The target is a bacterial dinitrogenase iron-molybdenum cofactor biosynthesis domain-containing protein.

Target sequence: MKFAFLILGDFNEKTDRALIHGGSAQIIGVADMEEAVHVAKELCTKGIGCIELCGAFGEKGARRIIEATGNTIPIGYITHLAEQDGVYKAAFSN

Starting Fv, numbered sequentially along each chain: VH: QVQLVQSGAEVKKPGSSVKVSCKASGYTSTNAVDHWVRQAPGQGLEWMGWIVKVIGLLQYNEKFKGRVTITADKSTSTAYMELSSLRSEDTAVYYCARRNYDDVYWGQGTTVTVSS VL: DIQMTQSPSSLSASVGDRVTITCKASQNILAYLAWYQQKPGKAPKSLISSAISLQSGVPSRFSGSGSGTDFTLTISSLQPEDFATYFCQQEHGLSYTFGQGTKVEIK

The two are predicted to dock like this:
């Protein structure tokens, strides 16, 4: 089973990709939700088994990707523990 | 174990159409991808297009300029490829191939001969 | 359109030989490349995905290498059942392109 991890940020989805372990896992940078949906659909044409999303997607972003893939493959997204809220805010506020 | 069985060989005249069927047995996946590939006598493989019915996507090779139509019927587990305005250059073996995750299954091929 | 050029177009080899087939992409396709084997009168069979990943049931004498634009399929010790035509296929994006094929014949 192959996995893809999407990260949301200042990326170009066509070139900002890395495949590891013979393509068992890949990381793809996307610029926005429109690119993320496009990439998720592309991954479906490649027989992807699971898509994991960085925390920037949130629940709303994850629901967009579930819809784009027809709710037929596992879609997960990263969360953090509540006691880390301050650490996250400090890191991403400046 | 998945088997893809294609419709039988066809002999067609130039300007007509052909519709090849590809029926899957022993497997169901809602996210499977159906490809169509052809091979002219003594030539290499040529990708014609794909469909992912569950998400409503399809893509064709531009070479065929709207002459190709790919459809799928989930209720019968059957995919179809129709090629219109046939030319002698369309004489080939036409294959269906289904990708399900890492697995790719191929049909046995359908020979289409276009002759006047 | 991404074009795929295979070399050589054909080769003659003996059982036990090391065989190397190359495939060059017209632009960077990262590792989105597959290799197929086809015997006369038969449908193609998948050998390698993602440039290097051996498909289930494929003998370990087959290996793939490369990334970007230059890719290689290697058969370390040719066996009688390996005489066939081999194709690469790019899988970068939504369009797919095959190389023209390499026929491996018995010497």
């Amino acid at each position: 089973m192959k996995f893809a991890f999407l990260i949301l940020g200042d990326f170009n989805e066509k070139t900002d990709r890395a495949l590891i372990h013979g393509g068992s896992a890949q990381i793809i940078g996307v610029a926005d939700m429109e690119e993320a949906v496009h990439v998720a659909k592309e991954l479906c044409t490649k027989g992807i088994g699971c898509i994991e999303l960085c925390g920037a997607f949130g629940e709303k972003g994850a629901r967009r990707i579930i819809e784009a893939t027809g709710n037929t493959i596992p879609i997960g997204y990263i969360t953090h523990l509540a006691e880390q809220d301050g650490v996250y805010k400090a890191a991403f506020s400046n | 174990q998945v088997q893809l069985v294609q419709s039988g060989a066809e002999v067609k005249k130039p300007g007509s159409s052909v519709k090849v069927s590809c029926k899957a047995s022993g497997y169901t996946s809602t996210n499977a991808v159906d490809h169509w590939v052809r091979q002219a006598p003594g030539q290499g493989l040529e990708w014609m297009g794909w469909i992912v019915k569950v998400i409503g996507l399809l893509q064709y090779n531009e070479k065929f300029k709207g002459r190709v139509t790919i459809t799928a019927d989930k209720s019968t587990s059957t995919a179809y490829m129709e090629l219109s305005s046939l030319r002698s250059e369309d004489t080939a073996v036409y294959y269906c191939a289904r990708r399900n995750y890492d697995d790719v299954y191929w049909g046995q091929g359908t020979t289409v001969t276009v002759s006047s | 359109d991404i074009q795929m050029t295979q070399s050589p177009s054909s080769l003659s080899a003996s059982v036990g030989d090391r065989v190397t087939i190359t495939c060059k992409a017209s632009q960077n396709i990262l590792a989105y490349l597959a290799w197929y084997q086809q015997k006369p009168g038969k449908a193609p069979k998948s050998l390698i995905s993602s440039a290097i990943s051996l498909q289930s049931g494929v003998p370990s004498r087959f290996s793939g290498s490369g990334s970007g634009t230059d890719f290689t399929l290697t058969i370390s010790s040719l066996q009688p059942e390996d005489f066939a035509t081999y194709f690469c296929q790019q899988e970068h994006g939504l369009s797919y392109t095959f190389g023209q094929g390499t026929k491996v014949e018995i010497k």

All structures here were modelled, so every effect on binding is a prediction rather than a measurement.

## Mutant 1: VL L30I and H92Y

With VL L30I and H92Y, predicted binding was stronger, and the pair entered the baseline. In CDR-L1, isoleucine lay against target R17 as leucine had. In CDR-L3, histidine had only grazed target K14, whereas tyrosine rested against it and hydrogen-bonded to its backbone. VL Y96 also gained a bond to the target T45 backbone. Tyrosine's longer reach is a plausible explanation, but neither mutation was tested alone.

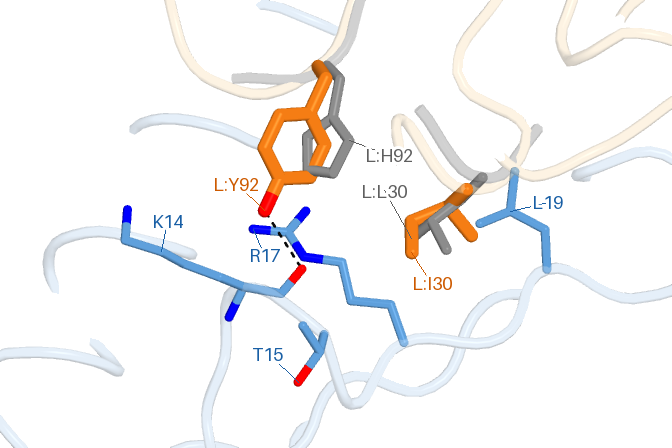
VL L30I and H92Y near target K14 and R17, with old side chains in gray, new ones in orange and target residues in blue. These views use one predicted model apiece and draw its polar contacts as dashes; the description keeps to bonds found in a majority of the models.

## Mutant 2: VL I30N and E91D

Combining VL I30N with E91D lowered predicted affinity. Asparagine traded isoleucine's packing against target R17 for a hydrogen bond to that residue's backbone. In CDR-L3, VL D91 kept the main-chain bond to target K46. Either lost nonpolar contact or the shorter acidic side chain could have been responsible.

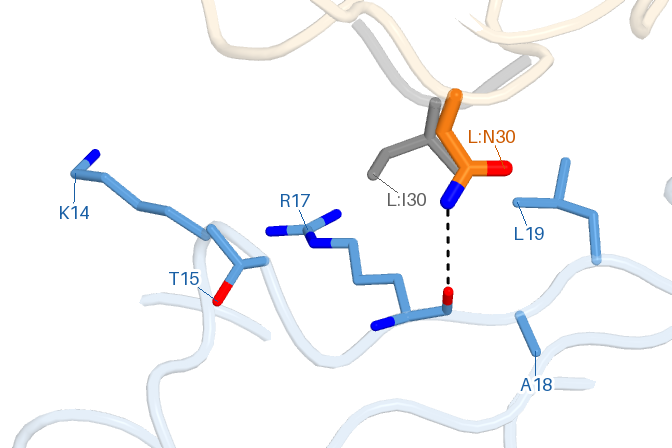
VL I30N beside target K14, R17 and L19.

## Mutant 3: VH D102V and VL G93N

VH D102V with VL G93N made a poorer predicted binder. The CDR-H3 valine still touched target K2 but had no negative charge to complement it. In CDR-L3, glycine's backbone bonds to target E42 and K46 disappeared, as did the bond from VL Y96 to target K46. Glycine may permit a loop shape that asparagine disfavors, although the two effects cannot be separated.

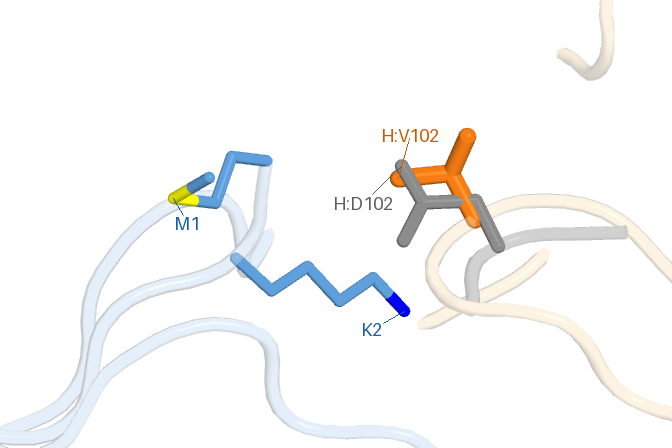
VH D102V next to target M1 and K2.

## Mutant 4: VL L94D

VL L94D weakened the modelled interaction. The CDR-L3 leucine had leaned on target E42, while aspartate found no lasting partner. Neighboring VL G93 lost its backbone bonds to target E42 and K46. Placing a carboxylate near a glutamate probably caused repulsion and unsettled the loop.

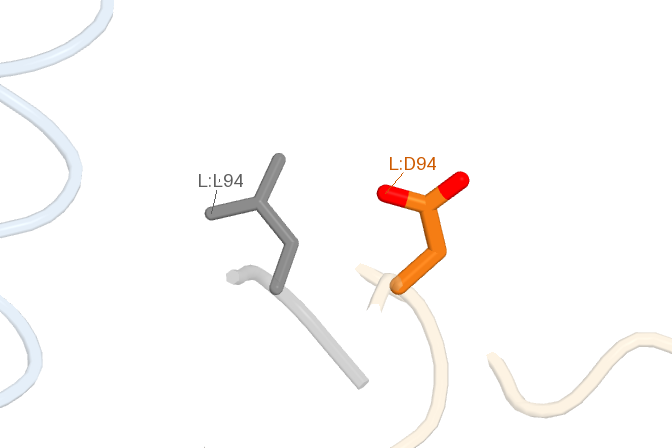
VL L94D, with the old binder laid onto the new pose and no target residue near enough to draw.

## Mutant 5: VL Y32E and Y92H

After VL Y32E and Y92H, predicted binding was far weaker. In the baseline, VL Y32 of CDR-L1 hydrogen-bonded to target R17 and Q26 and lay against target R17 and L19, while VL Y92 held target K14. The mutant could not be placed reliably on the target, leaving its contacts and each mutation's share of the loss unknown.

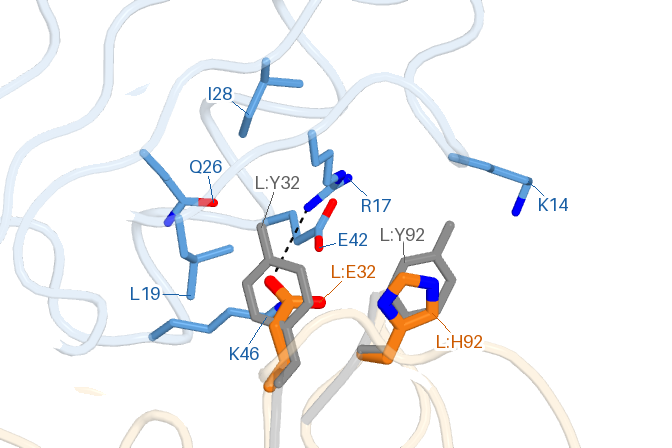
VL Y32E and Y92H with target K14, R17, L19 and Q26.

## Mutant 6: VL Y32L and I52S

Predicted affinity was lower with VL Y32L and I52S. Leucine lacked tyrosine's hydrogen bonds and only brushed target R17, E42 and K46. In CDR-L2, serine gave up isoleucine's contact with target G22.

The pose also shifted. VH V33 left target T45 and VH I55 left target C44 and T69, while new contacts included a bond from VH H35 to the target T45 backbone. The smaller VL side chains apparently changed how the whole Fv sat.

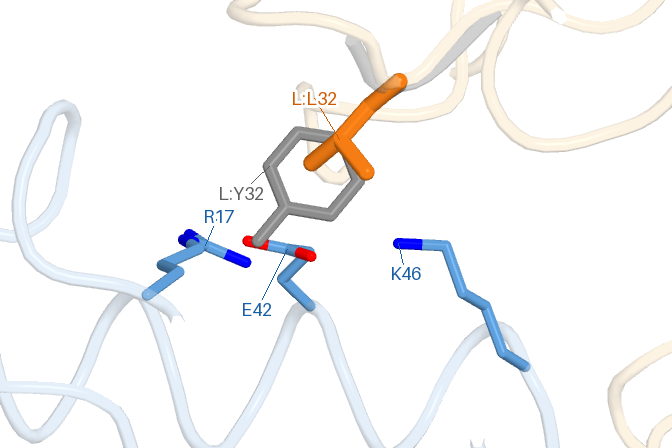
VL Y32L near target R17, E42 and K46, with the old binder laid onto the new pose.

## Mutant 7: VH R99N

The single mutation VH R99N gave a poorer predicted binder. The CDR-H3 arginine had stretched along target K46 and G47, but asparagine only skimmed target T45. VL Y96 also lost its bond to the target T45 backbone. Arginine's length seems to have supplied useful packing, even beside a lysine of like charge.

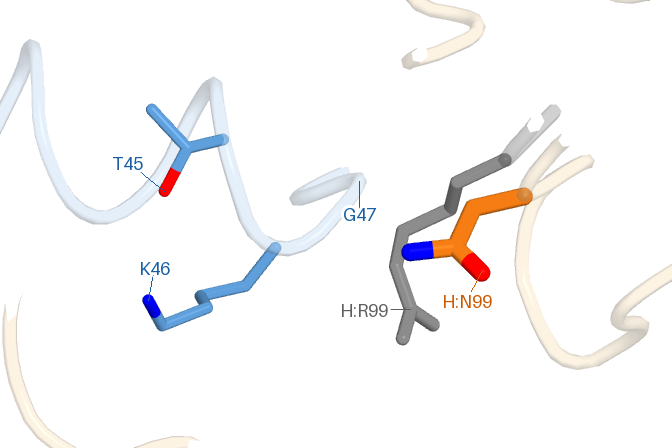
VH R99N with target T45, K46 and G47.

## Mutant 8: VL Y32M

With VL Y32M alone, the modelled interaction got much weaker. No trustworthy pose emerged to compare with tyrosine's contacts at target R17, L19 and Q26. Methionine is hydrophobic but has neither a rigid ring nor a hydroxyl, which suggests that nonpolar bulk was not enough here.

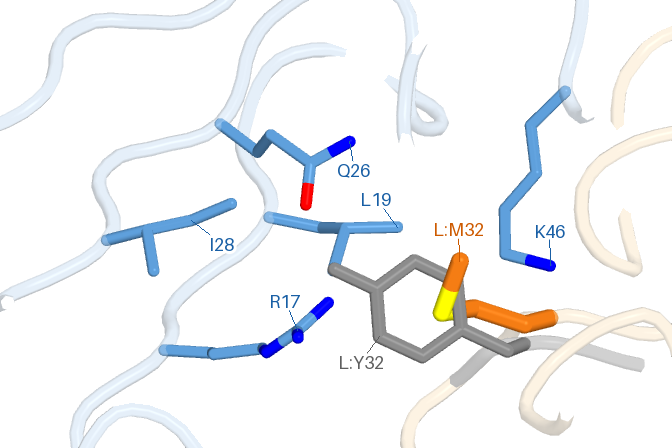
VL Y32M among target R17, L19, Q26 and I28.

## Mutant 9: VH V52L and I55L

VH V52L and I55L raised predicted affinity, and both joined the baseline. In CDR-H2, VH V52 had hardly reached target T45, whereas the longer leucine settled against target C44. VH L55 preserved isoleucine's contacts with target C44 and T69. Fuller nonpolar packing against these helical residues probably outweighed the loss of VL Y96's bond to the target T45 backbone, though the credit belongs to the pair.

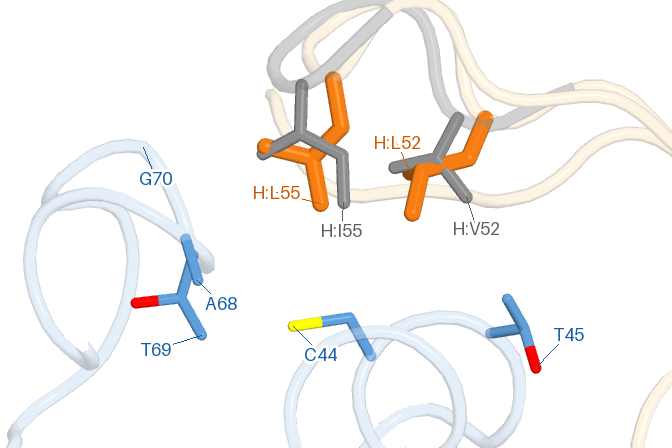
VH V52L and I55L against target C44, T45 and T69.

## Mutant 10: VH T30A and VL Y96F

VH T30A plus VL Y96F left predicted binding essentially unchanged, so neither was kept. The CDR-H1 threonine had made only glancing contact with target T72, and alanine made no steady contact. In CDR-L3, phenylalanine stayed near target T45 and K46 without tyrosine's hydrogen bonds. Those bonds may have added little overall, since polar groups must give up water to form them.

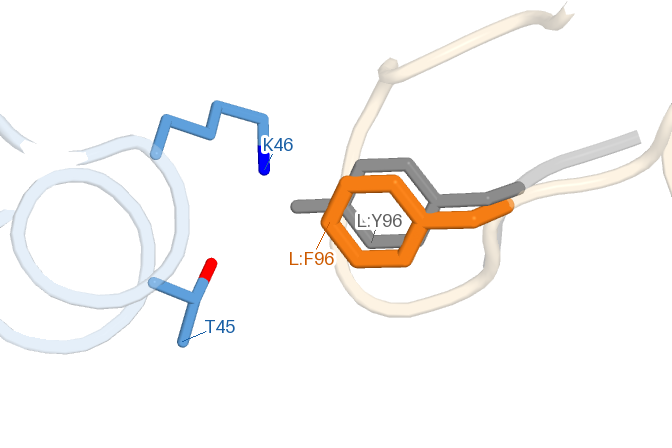
VL Y96F beside target T45 and K46.

## Mutant 11: VH R99D

Predicted binding was weaker with VH R99D. Arginine's packing against target K46 vanished, and aspartate made no persistent contact. VH D102 also lost its packing with target K2, and VL G93 its bond to target E42. An acid might seem suited to a nearby lysine, but aspartate, like asparagine, was probably too short.

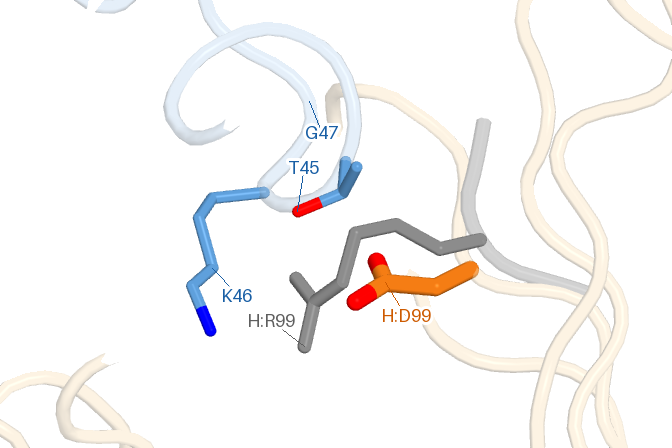
VH R99D near target T45, K46 and G47.

## Mutant 12: VH N31Q and VL Y32W

Together, VH N31Q and VL Y32W produced a much poorer predicted binder. In CDR-H1, glutamine turned marginal contacts into packing with target T72 and I73 and a hydrogen bond to the former, although VH V54 lost its hold on target T72. Tryptophan lay against target Q26 and K46, abandoning tyrosine's hydrogen bonds and its packing with target R17 and L19. Mutant 8 makes the lost tyrosine the likelier cause, without clearing the glutamine.

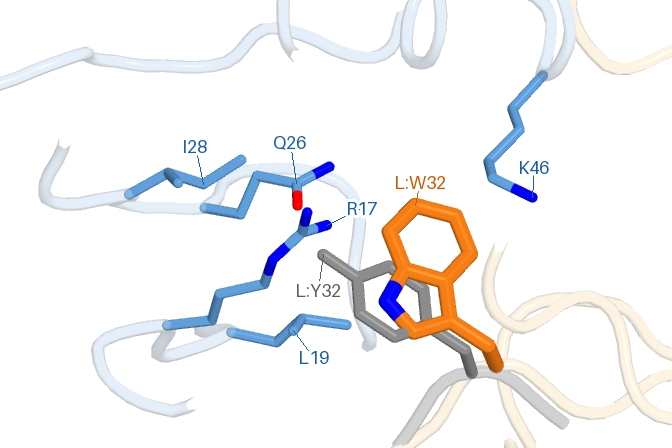
VL Y32W with target R17, L19, Q26 and K46.

## Mutant 13: VL S53G

VL S53G strengthened the modelled interaction and was carried into the baseline. The CDR-L2 serine had touched target G22 and bonded to its backbone, while glycine scarcely reached it. Framework residue VL S49 regained a bond to target K2 seen in the starting design, and VL G93 lost its bond to target E42. Glycine may have let the loop relax, but the contacts do not clearly explain the gain.

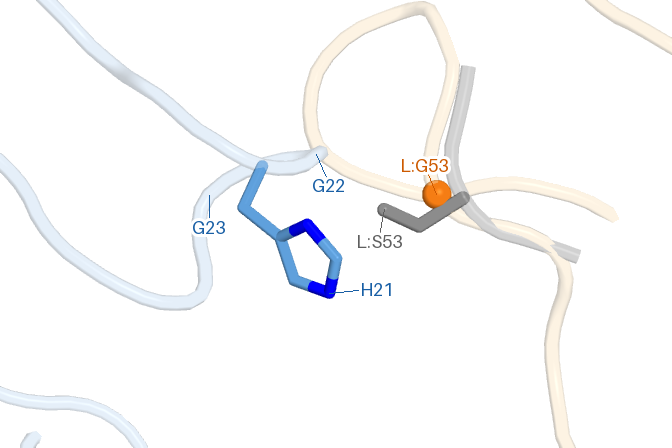
VL S53G alongside target H21, G22 and G23.

## Mutant 14: VL Y32E and G53H

For VL Y32E with G53H, predicted affinity was far lower. Glutamate kept none of tyrosine's contacts, despite its potential to pair with target R17. Histidine reached target S24, but VL S49, Y92 and L94 lost interactions with target K2, K14 and E42, respectively. Removing the tyrosine probably dominated, though replacing the glycine may have contributed.

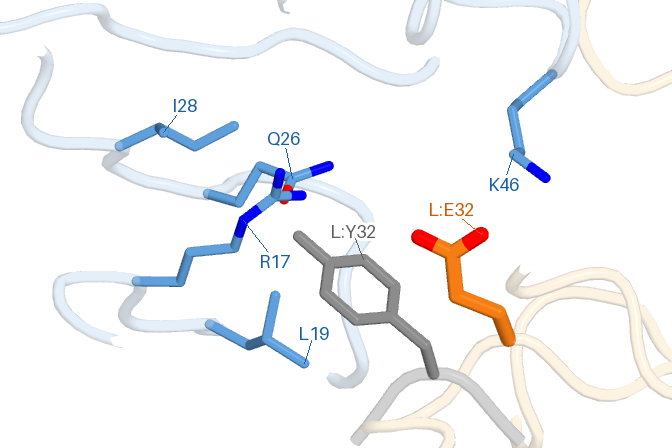
VL Y32E near target R17, L19 and Q26.

## Mutant 15: VH R99E and VL Y32W

Pairing VH R99E with VL Y32W made predicted binding much weaker. The original residues had engaged target K46 and the target R17, L19 and Q26 patch, respectively. The mutant had no dependable pose from which to read new contacts, but its outcome was consistent with earlier losses at both positions.

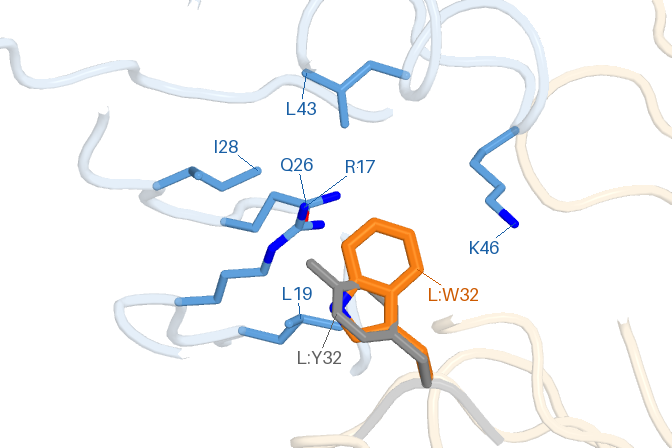
VL Y32W near target R17, L19, Q26 and K46, with the mutant laid onto the earlier design's pose.

## What the predictions favor

The best design was mutant 13, a far better predicted binder than the start, with a confidently modelled interface. It carried VH V52L and I55L and VL L30I, S53G and H92Y.

Final Fv: VH: QVQLVQSGAEVKKPGSSVKVSCKASGYTSTNAVDHWVRQAPGQGLEWMGWILKVLGLLQYNEKFKGRVTITADKSTSTAYMELSSLRSEDTAVYYCARRNYDDVYWGQGTTVTVSS VL: DIQMTQSPSSLSASVGDRVTITCKASQNIIAYLAWYQQKPGKAPKSLISSAIGLQSGVPSRFSGSGSGTDFTLTISSLQPEDFATYFCQQEYGLSYTFGQGTKVEIK

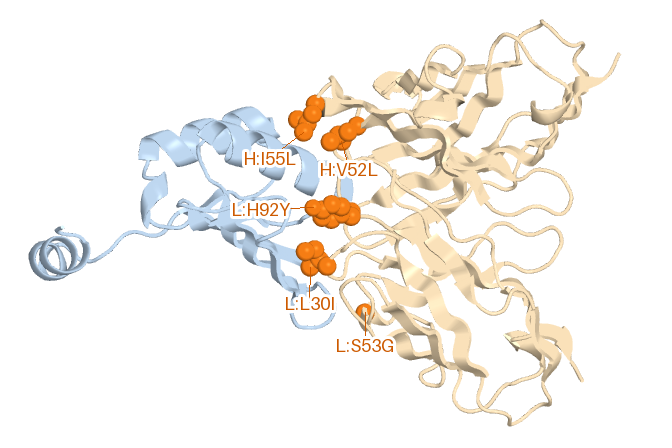
The whole final complex, with the target in pale blue, the binder in pale orange and side chains that differ from the start as orange spheres.

Above all, the predictions favor tyrosine at VL 32, where it combines packing and hydrogen bonding at target R17, L19 and Q26. They also favor arginine's reach from VH 99 to target K46 and a nonpolar leucine at VL 94 beside target E42. Glycine is preferred to serine at VL 53, despite making less contact.

Paired mutations support leucines at VH 52 and 55 against target C44, T45 and T69, isoleucine at VL 30 against target R17, and tyrosine at VL 92 reaching target K14. More tentatively, they support keeping VL G93 and VH D102, while the VL Y96 hydroxyl appears dispensable.

For predicted affinity, avoid replacing VL Y32, shortening VH R99, placing an acid beside target E42, or trading established packing for an acidic residue merely because a target lysine or arginine is nearby.